# Fitting a helical minibinder to an EthD domain

A protein surface that mixes greasy and polar groups poses a chemical problem: a binder must cover the former without leaving the latter stripped of water and unpaired. The target here, an EthD domain-containing protein from the Terrabacteria group, offered such a surface, largely helical, to a 92-residue minibinder. All structures and binding effects described here were computed, not measured.

Target sequence: MIKYIALYRKPADAEAFDEAYFASHLPIAAKTPGLLRAEVAKVSRVFVPGFLGEQEPHLVAEMYFESEQALKAAFASPEWQAAGANLTEIGGMDLVAMFAAEVVEG

Starting binder: HRKSAAERAAYRARVARLIRESFRIMGEALRLARRSGSEPLQRRADRIHRKLMDLVYEIGWSDDDEDQPEQERQLDEMFEELQRFLAELRAQ

A model of the two together, with the target as the first chain:
Amino acid sequence: MIKYIALYRKPADAEAFDEAYFASHLPIAAKTPGLLRAEVAKVSRVFVPGFLGEQEPHLVAEMYFESEQALKAAFASPEWQAAGANLTEIGGMDLVAMFAAEVVEG
Amino acid sequence: HRKSAAERAAYRARVARLIRESFRIMGEALRLARRSGSEPLQRRADRIHRKLMDLVYEIGWSDDDEDQPEQERQLDEMFEELQRFLAELRAQ
Repeated sequence: MIKYIALYRKPADAEAFDEAYFASHLPIAAKTPGLLRAEVAKVSRVFVPGFLGEQEPHLVAEMYFESEQALKAAFASPEWQAAGANLTEIGGMDLVAMFAAEVVEG
Repeated sequence: HRKSAAERAAYRARVARLIRESFRIMGEALRLARRSGSEPLQRRADRIHRKLMDLVYEIGWSDDDEDQPEQERQLDEMFEELQRFLAELRAQ
């Protein structure tokens, strides 16, 4: 099992970003083929400010897929591409660090 | 000939900057294309965004140091295409 992880840094207008993210981006992304589940969390506390750089973390999305092959197929899907275009349009690509991680013991 | 650690770091830094700036321009292009009401411009914006995303993922899955100059050329070409498209949209 593999996760696609999107870590968003704090936007200039966090309320506007969160509204756009939850109202438009997440529903589009949720349609992605092969997506097993999505977990989205708002960062509530940063224990070591500045450790990750000047912009603190704000929101974390974790999206689960059966395999690396399933994740690659999702990247090619119209649903994922629509989610990516939406994220780009709302300014999320300026905030995000994205990476894939293997679930150990999953 | 393998690249040094410093050369690899410089490559990664440049690639990251190009990708971030490309998405910044792409976001503006998507917004302008949508506001234009033009289906052809919206389709072109979507096509360019798909190409950008595909290139970013191709780079992310690549492990081969020998492919770095080609990836940089592709990013440079994409960035120039984006700048031209944005200029066209602003001239509408």

Each step made substitutions in the incumbent, the best design so far. Substituted residues always belong to the binder.

## Step 1: F23->L + Y57->T

F23, in helix 1, lay against target M93. Y57, in helix 2, contacted target F75 and W80 and hydrogen-bonded to W80. Predicted binding went sharply downward, and no reliable pose emerged. Two aromatic rings had gone at once, so neither loss could be blamed alone.

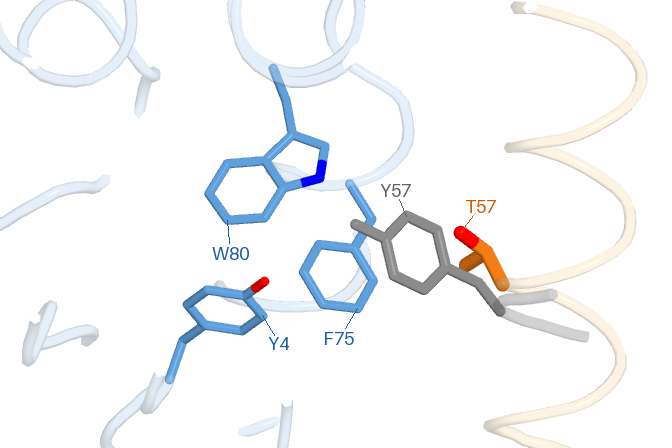
Y57->T beside target Y4, F75 and W80, with the old side chain gray, the new one orange and target residues blue. The close-ups each come from a single predicted structure, whose polar contacts are dashed; the discussion ignores those that don't recur across predictions.

## Step 2: F23->V + L30->V

F23 covered target M93, while L30, two turns along, rested on target A85 and T88. This variant was predicted to bind far less tightly than the incumbent and could not be placed with confidence. Valine is shorter than either residue and less suited to helices, which may have weakened packing.

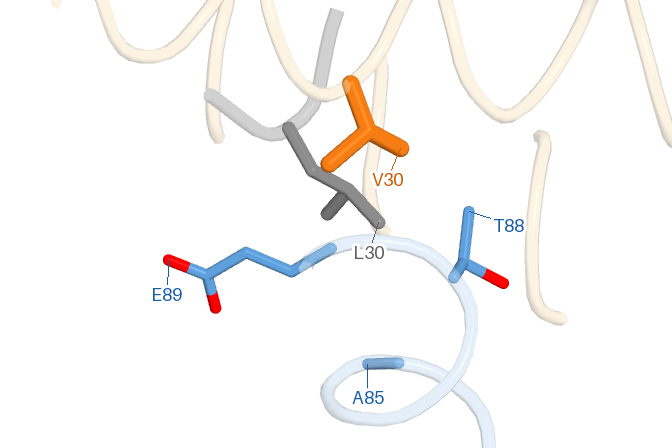
L30->V with target A85, T88 and E89.

## Step 3: F23->H + R31->T + D54->E

Besides F23 on target M93, this step changed R31, which contacted target E89 and hydrogen-bonded to its backbone, and D54, which grazed target Q81. The combination strongly disfavored modelled binding, leaving no dependable pose. Histidine keeps a ring but is polar, plausibly a poorer partner for methionine.

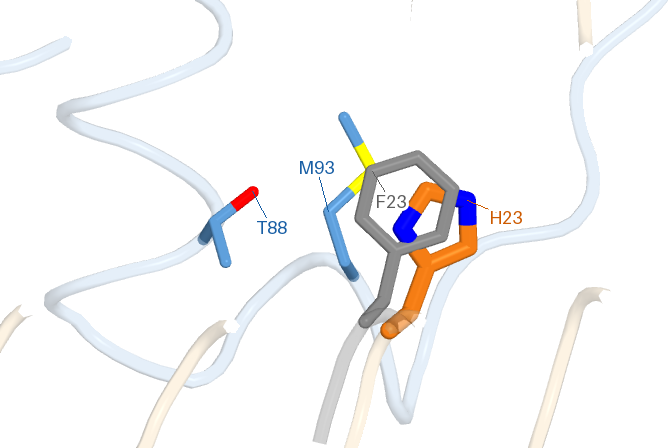
F23->H with target T88 and M93.

## Step 4: F23->V + G27->S

F23 met target M93, and G27, one turn away, just brushed target T88. The predicted direction was steeply downward, again without a credible pose. Serine may have crowded a close approach, though the missing phenyl ring could have sufficed.

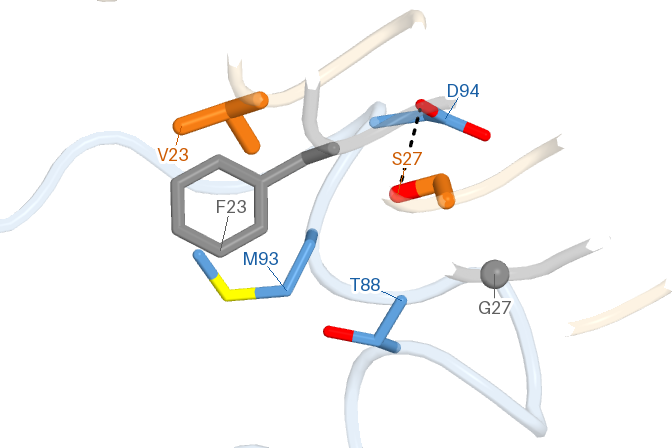
G27->S and F23->V near target T88, M93 and D94.

## Step 5: F23->D + R31->W

The original residues contacted target M93 and E89, respectively. The variant was expected to bind much more weakly, and its placement was uncertain. Aspartate would bring negative charge beside a hydrophobic side chain and near target D94. Every variant so far had lost F23, suggesting that the ring mattered, although it was never changed alone.

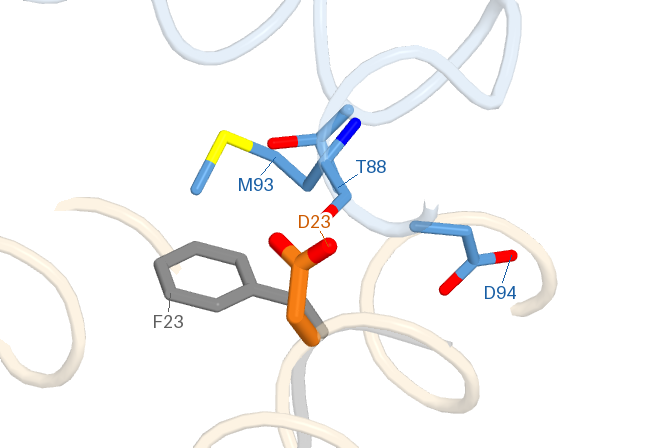
F23->D near target T88, M93 and D94, with the variant laid onto the earlier design's pose.

## Step 6: I48->L + R50->K

In helix 2, I48 had no lasting target contact and R50 leaned on target Q81. The pair had a roughly neutral influence on predicted binding, and the incumbent stayed. L48 remained uninvolved and K50 still met Q81, consistent with one long, flexible side chain standing in for another.

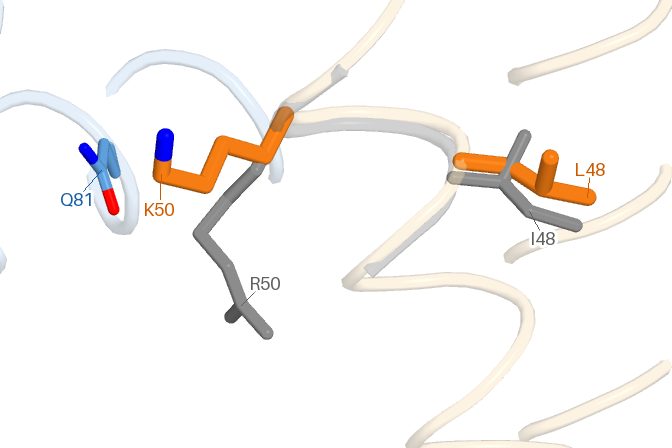
R50->K and I48->L, with target Q81.

## Step 7: H1->N + R50->M + M53->Q

Of these residues, only R50 steadily touched the target, at Q81. Predicted binding moved upward, and the variant became the incumbent. M50 kept that contact, Q53 hydrogen-bonded to Q81, and binder F23 gained packing against target T88; N1 made no steady contact. Pairing two glutamine amides may have helped, but no substitution was isolated.

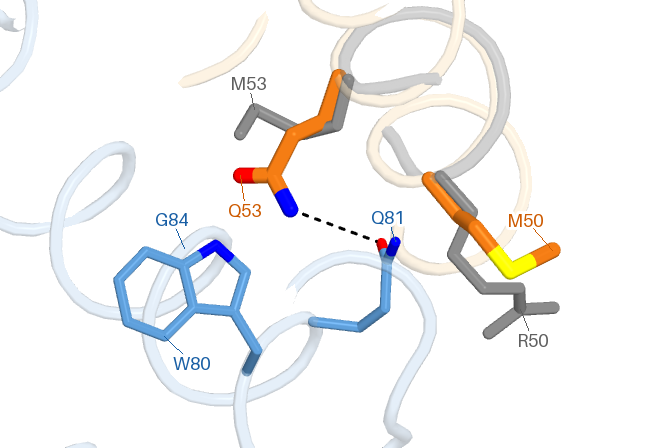
R50->M and M53->Q with target W80, Q81 and G84.

## Step 8: R34->A + Y57->L

R34, in helix 1, lay against target E89 and formed a salt bridge with it; Y57 contacted target F75 and W80. The variant was predicted to bind far less tightly and was dropped. A34 lost E89, and L57 retained only F75. Binder L30 also lost its packing on target A85, and R31 its packing on E89. Removing the salt bridge may have loosened that stretch of helix, though position 57 could have contributed.

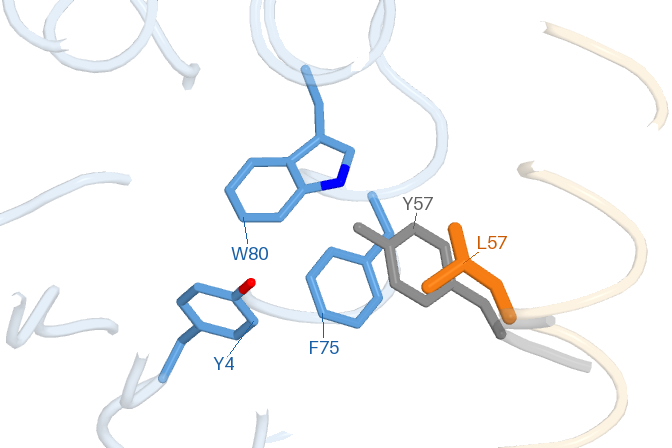
Y57->L with target Y4, F75 and W80.

## Step 9: A13->R + D54->N

A13, in helix 1, had no stable target contact, while D54 now hydrogen-bonded to target Q81. The substitutions favored predicted binding, and both were kept. R13 made no steady contact and N54 only skimmed Q81, but binder R20 gained a hydrogen bond to the backbone of target D94. A more positive binder might suit this acidic site; the contacts at the substituted positions did not explain the gain.

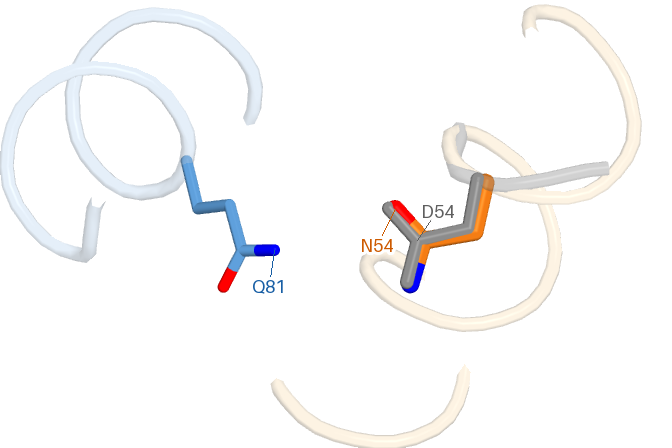
D54->N with target Q81.

## Step 10: M50->K + Y57->T

M50 rested against target Q81, and Y57 still contacted target F75 and hydrogen-bonded to W80. The predicted direction was upward, giving a new incumbent. K50 scarcely reached Q81 and T57 kept only F75, while binder H49 gained a hydrogen bond to the backbone of target A85. Perhaps the smaller residue let helix 2 settle differently. Tyrosine was evidently dispensable here, which cast further suspicion on F23->L in step 1 and R34->A in step 8.

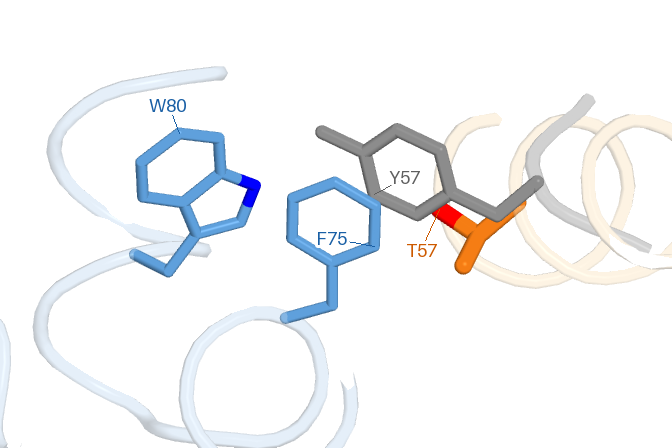
Y57->T with target F75 and W80.

## Step 11: A10->E + L41->R

Neither A10, in helix 1, nor L41, in helix 2, touched the target consistently. The variant was modelled as binding about as tightly as the incumbent, which was retained. Both new charges stayed off the interface, presumably explaining the indifference.

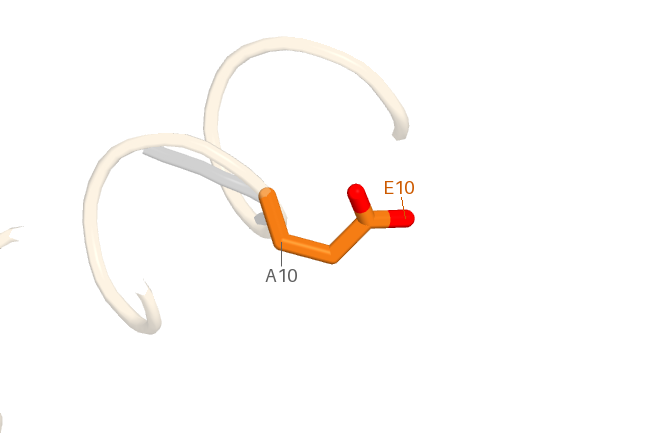
A10->E, with no target residue near enough to draw.

## Step 12: R20->H + W61->F

R20, in helix 1, sat near the like charge of target R9. W61, in helix 2, nestled among target E68, L71, K72 and F75. The pair heavily disfavored predicted binding and was discarded. F61 kept all those partners, while H20 merely grazed target D94. Any relief from repulsion seemed outweighed, perhaps because arginine's reach toward D94 was lost.

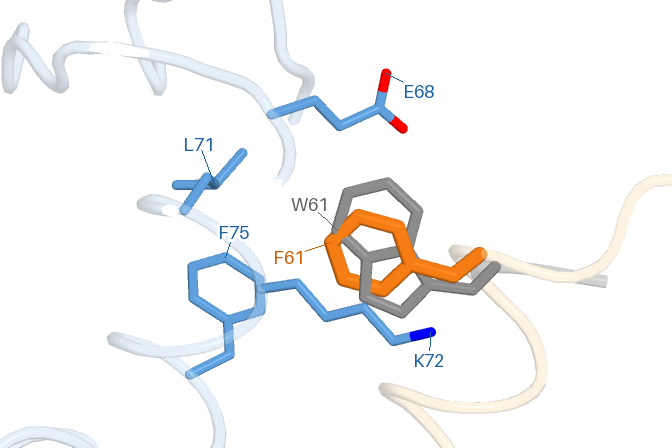
W61->F with target E68, L71, K72 and F75.

## Step 13: R2->H + E28->A

R2, in the terminal loop, and E28, in helix 1, lacked persistent target contacts. Predicted binding moved in neither direction, so the incumbent stood. The replacements also stayed clear, and these charges probably contributed little.

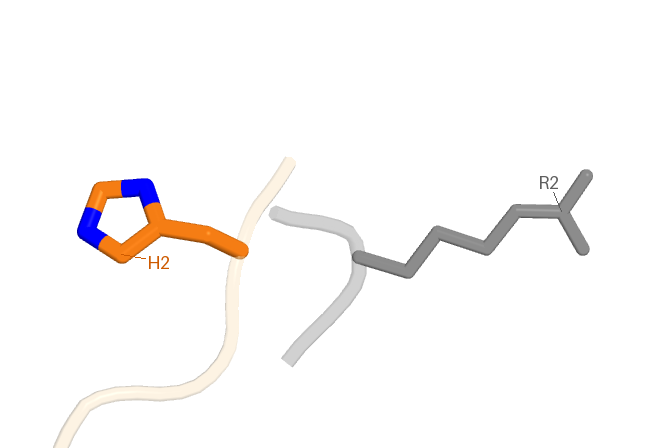
R2->H, with no target residue close enough to show.

## Step 14: M26->A + W61->F

M26, in helix 1, lay on target T88, and W61 occupied its patch around target L71 and F75. The variant was expected to bind about as tightly as the incumbent and was not adopted. A26 hardly reached T88, and F61 preserved its contacts. Binder K50 gained packing on target Q81, while H49 lost its backbone hydrogen bonds to target G84 and A85. Phenylalanine thus appeared adequate at 61, implicating R20->H in step 12.

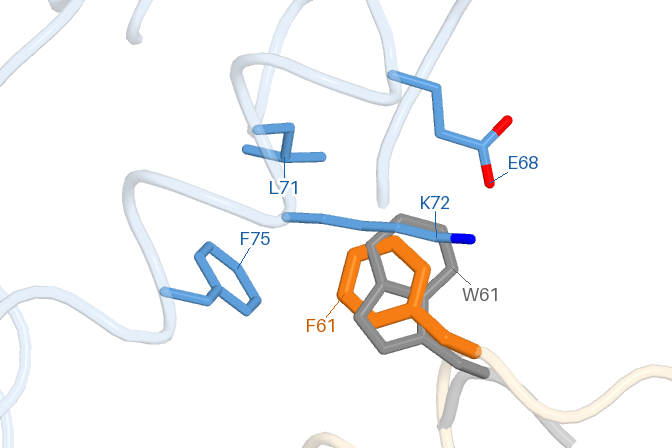
W61->F among target E68, L71, K72 and F75.

## Step 15: R20->L + R31->K + K50->P

R20 neighbored target R9, R31 hydrogen-bonded to the backbone of target E89, and K50 lightly touched target Q81. Together the substitutions strongly disfavored computed binding and were rejected. L20 grazed target M93 and D94, K31 touched E89 without the hydrogen bond, and P50 brushed Q81. Binder Q53 gained packing on Q81, but L30, R34 and H49 each lost contacts. Either arginine's removal, or proline distorting helix 2, could have been responsible.

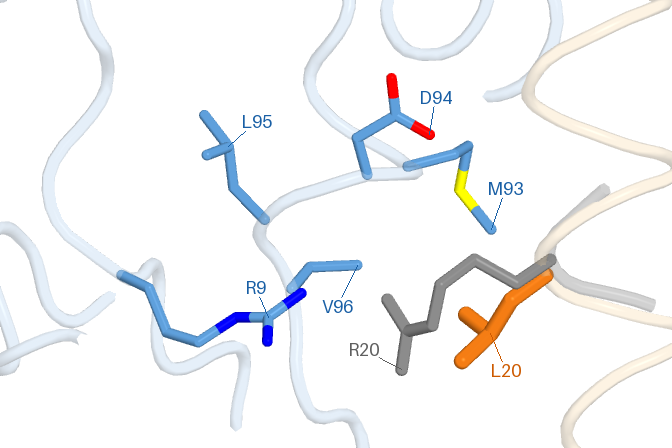
R20->L with target R9, M93, D94, L95 and V96.

## Step 16: E21->P + E80->P

Binder E21, in helix 1, and E80, in helix 3, made no regular target contact. The influence on predicted binding was about neutral, and the incumbent remained. Neither proline engaged the target. Binder R20 and K50 gained packing on target D94 and Q81, while M26 lost T88 and H49 its backbone hydrogen bonds. These shifts may have offset each other, though prolines could still compromise real helices.

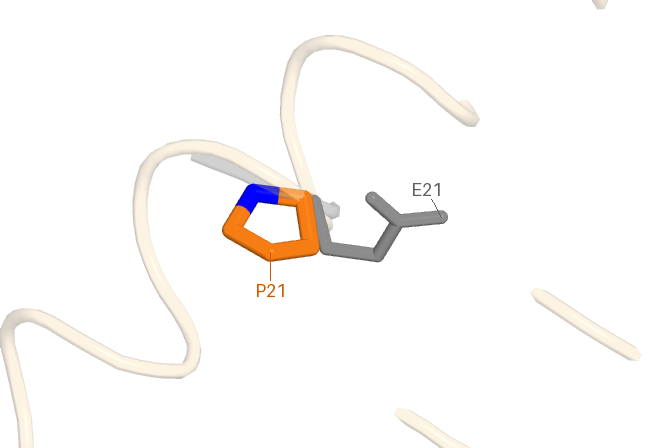
E21->P, with no target residue within drawing range.

## The resulting design

The best design came from step 10 and carried H1->N + A13->R + R50->K + M53->Q + D54->N + Y57->T. It was predicted to bind far better than the start, with a confidently modelled interface.

Final binder: NRKSAAERAAYRRRVARLIRESFRIMGEALRLARRSGSEPLQRRADRIHKKLQNLVTEIGWSDDDEDQPEQERQLDEMFEELQRFLAELRAQ

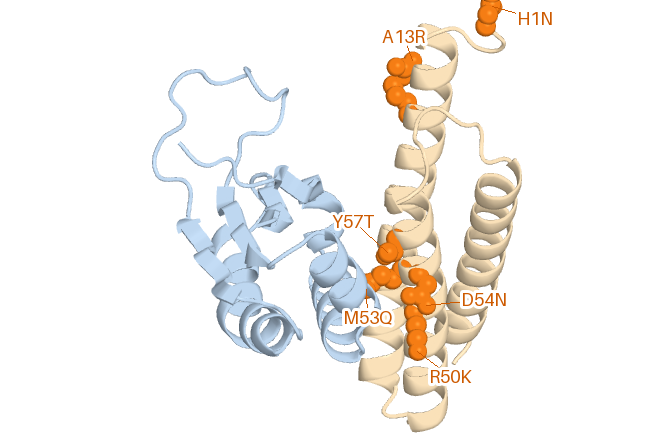
The whole final complex, target pale blue and binder pale orange, with side chains that differ from the start as orange spheres.

## What this target asks of a binder

On helix 1, the predictions favored phenylalanine at 23 against target T88 and M93, and leucine at 30 over A85, T88 and E89. They favored retaining the surrounding arginines: R31 and R34 at target E89, and R20 despite nearby target R9. Binder R24, never varied, formed a salt bridge with target D94.

On helix 2, H49, also unvaried, hydrogen-bonded to target G84, A85 and T88. The preferred design put neutral amides at 53 and 54 near target Q81, with N54 hydrogen-bonded to it in the final model. Threonine sufficed at 57 against target F75, and either tryptophan or phenylalanine served at 61.

The predictions argued against smaller or polar residues at 23, against replacing the arginines at 20, 31 and 34, and possibly against proline at 50. Because substitutions always came in groups, each of these preferences remained an inference.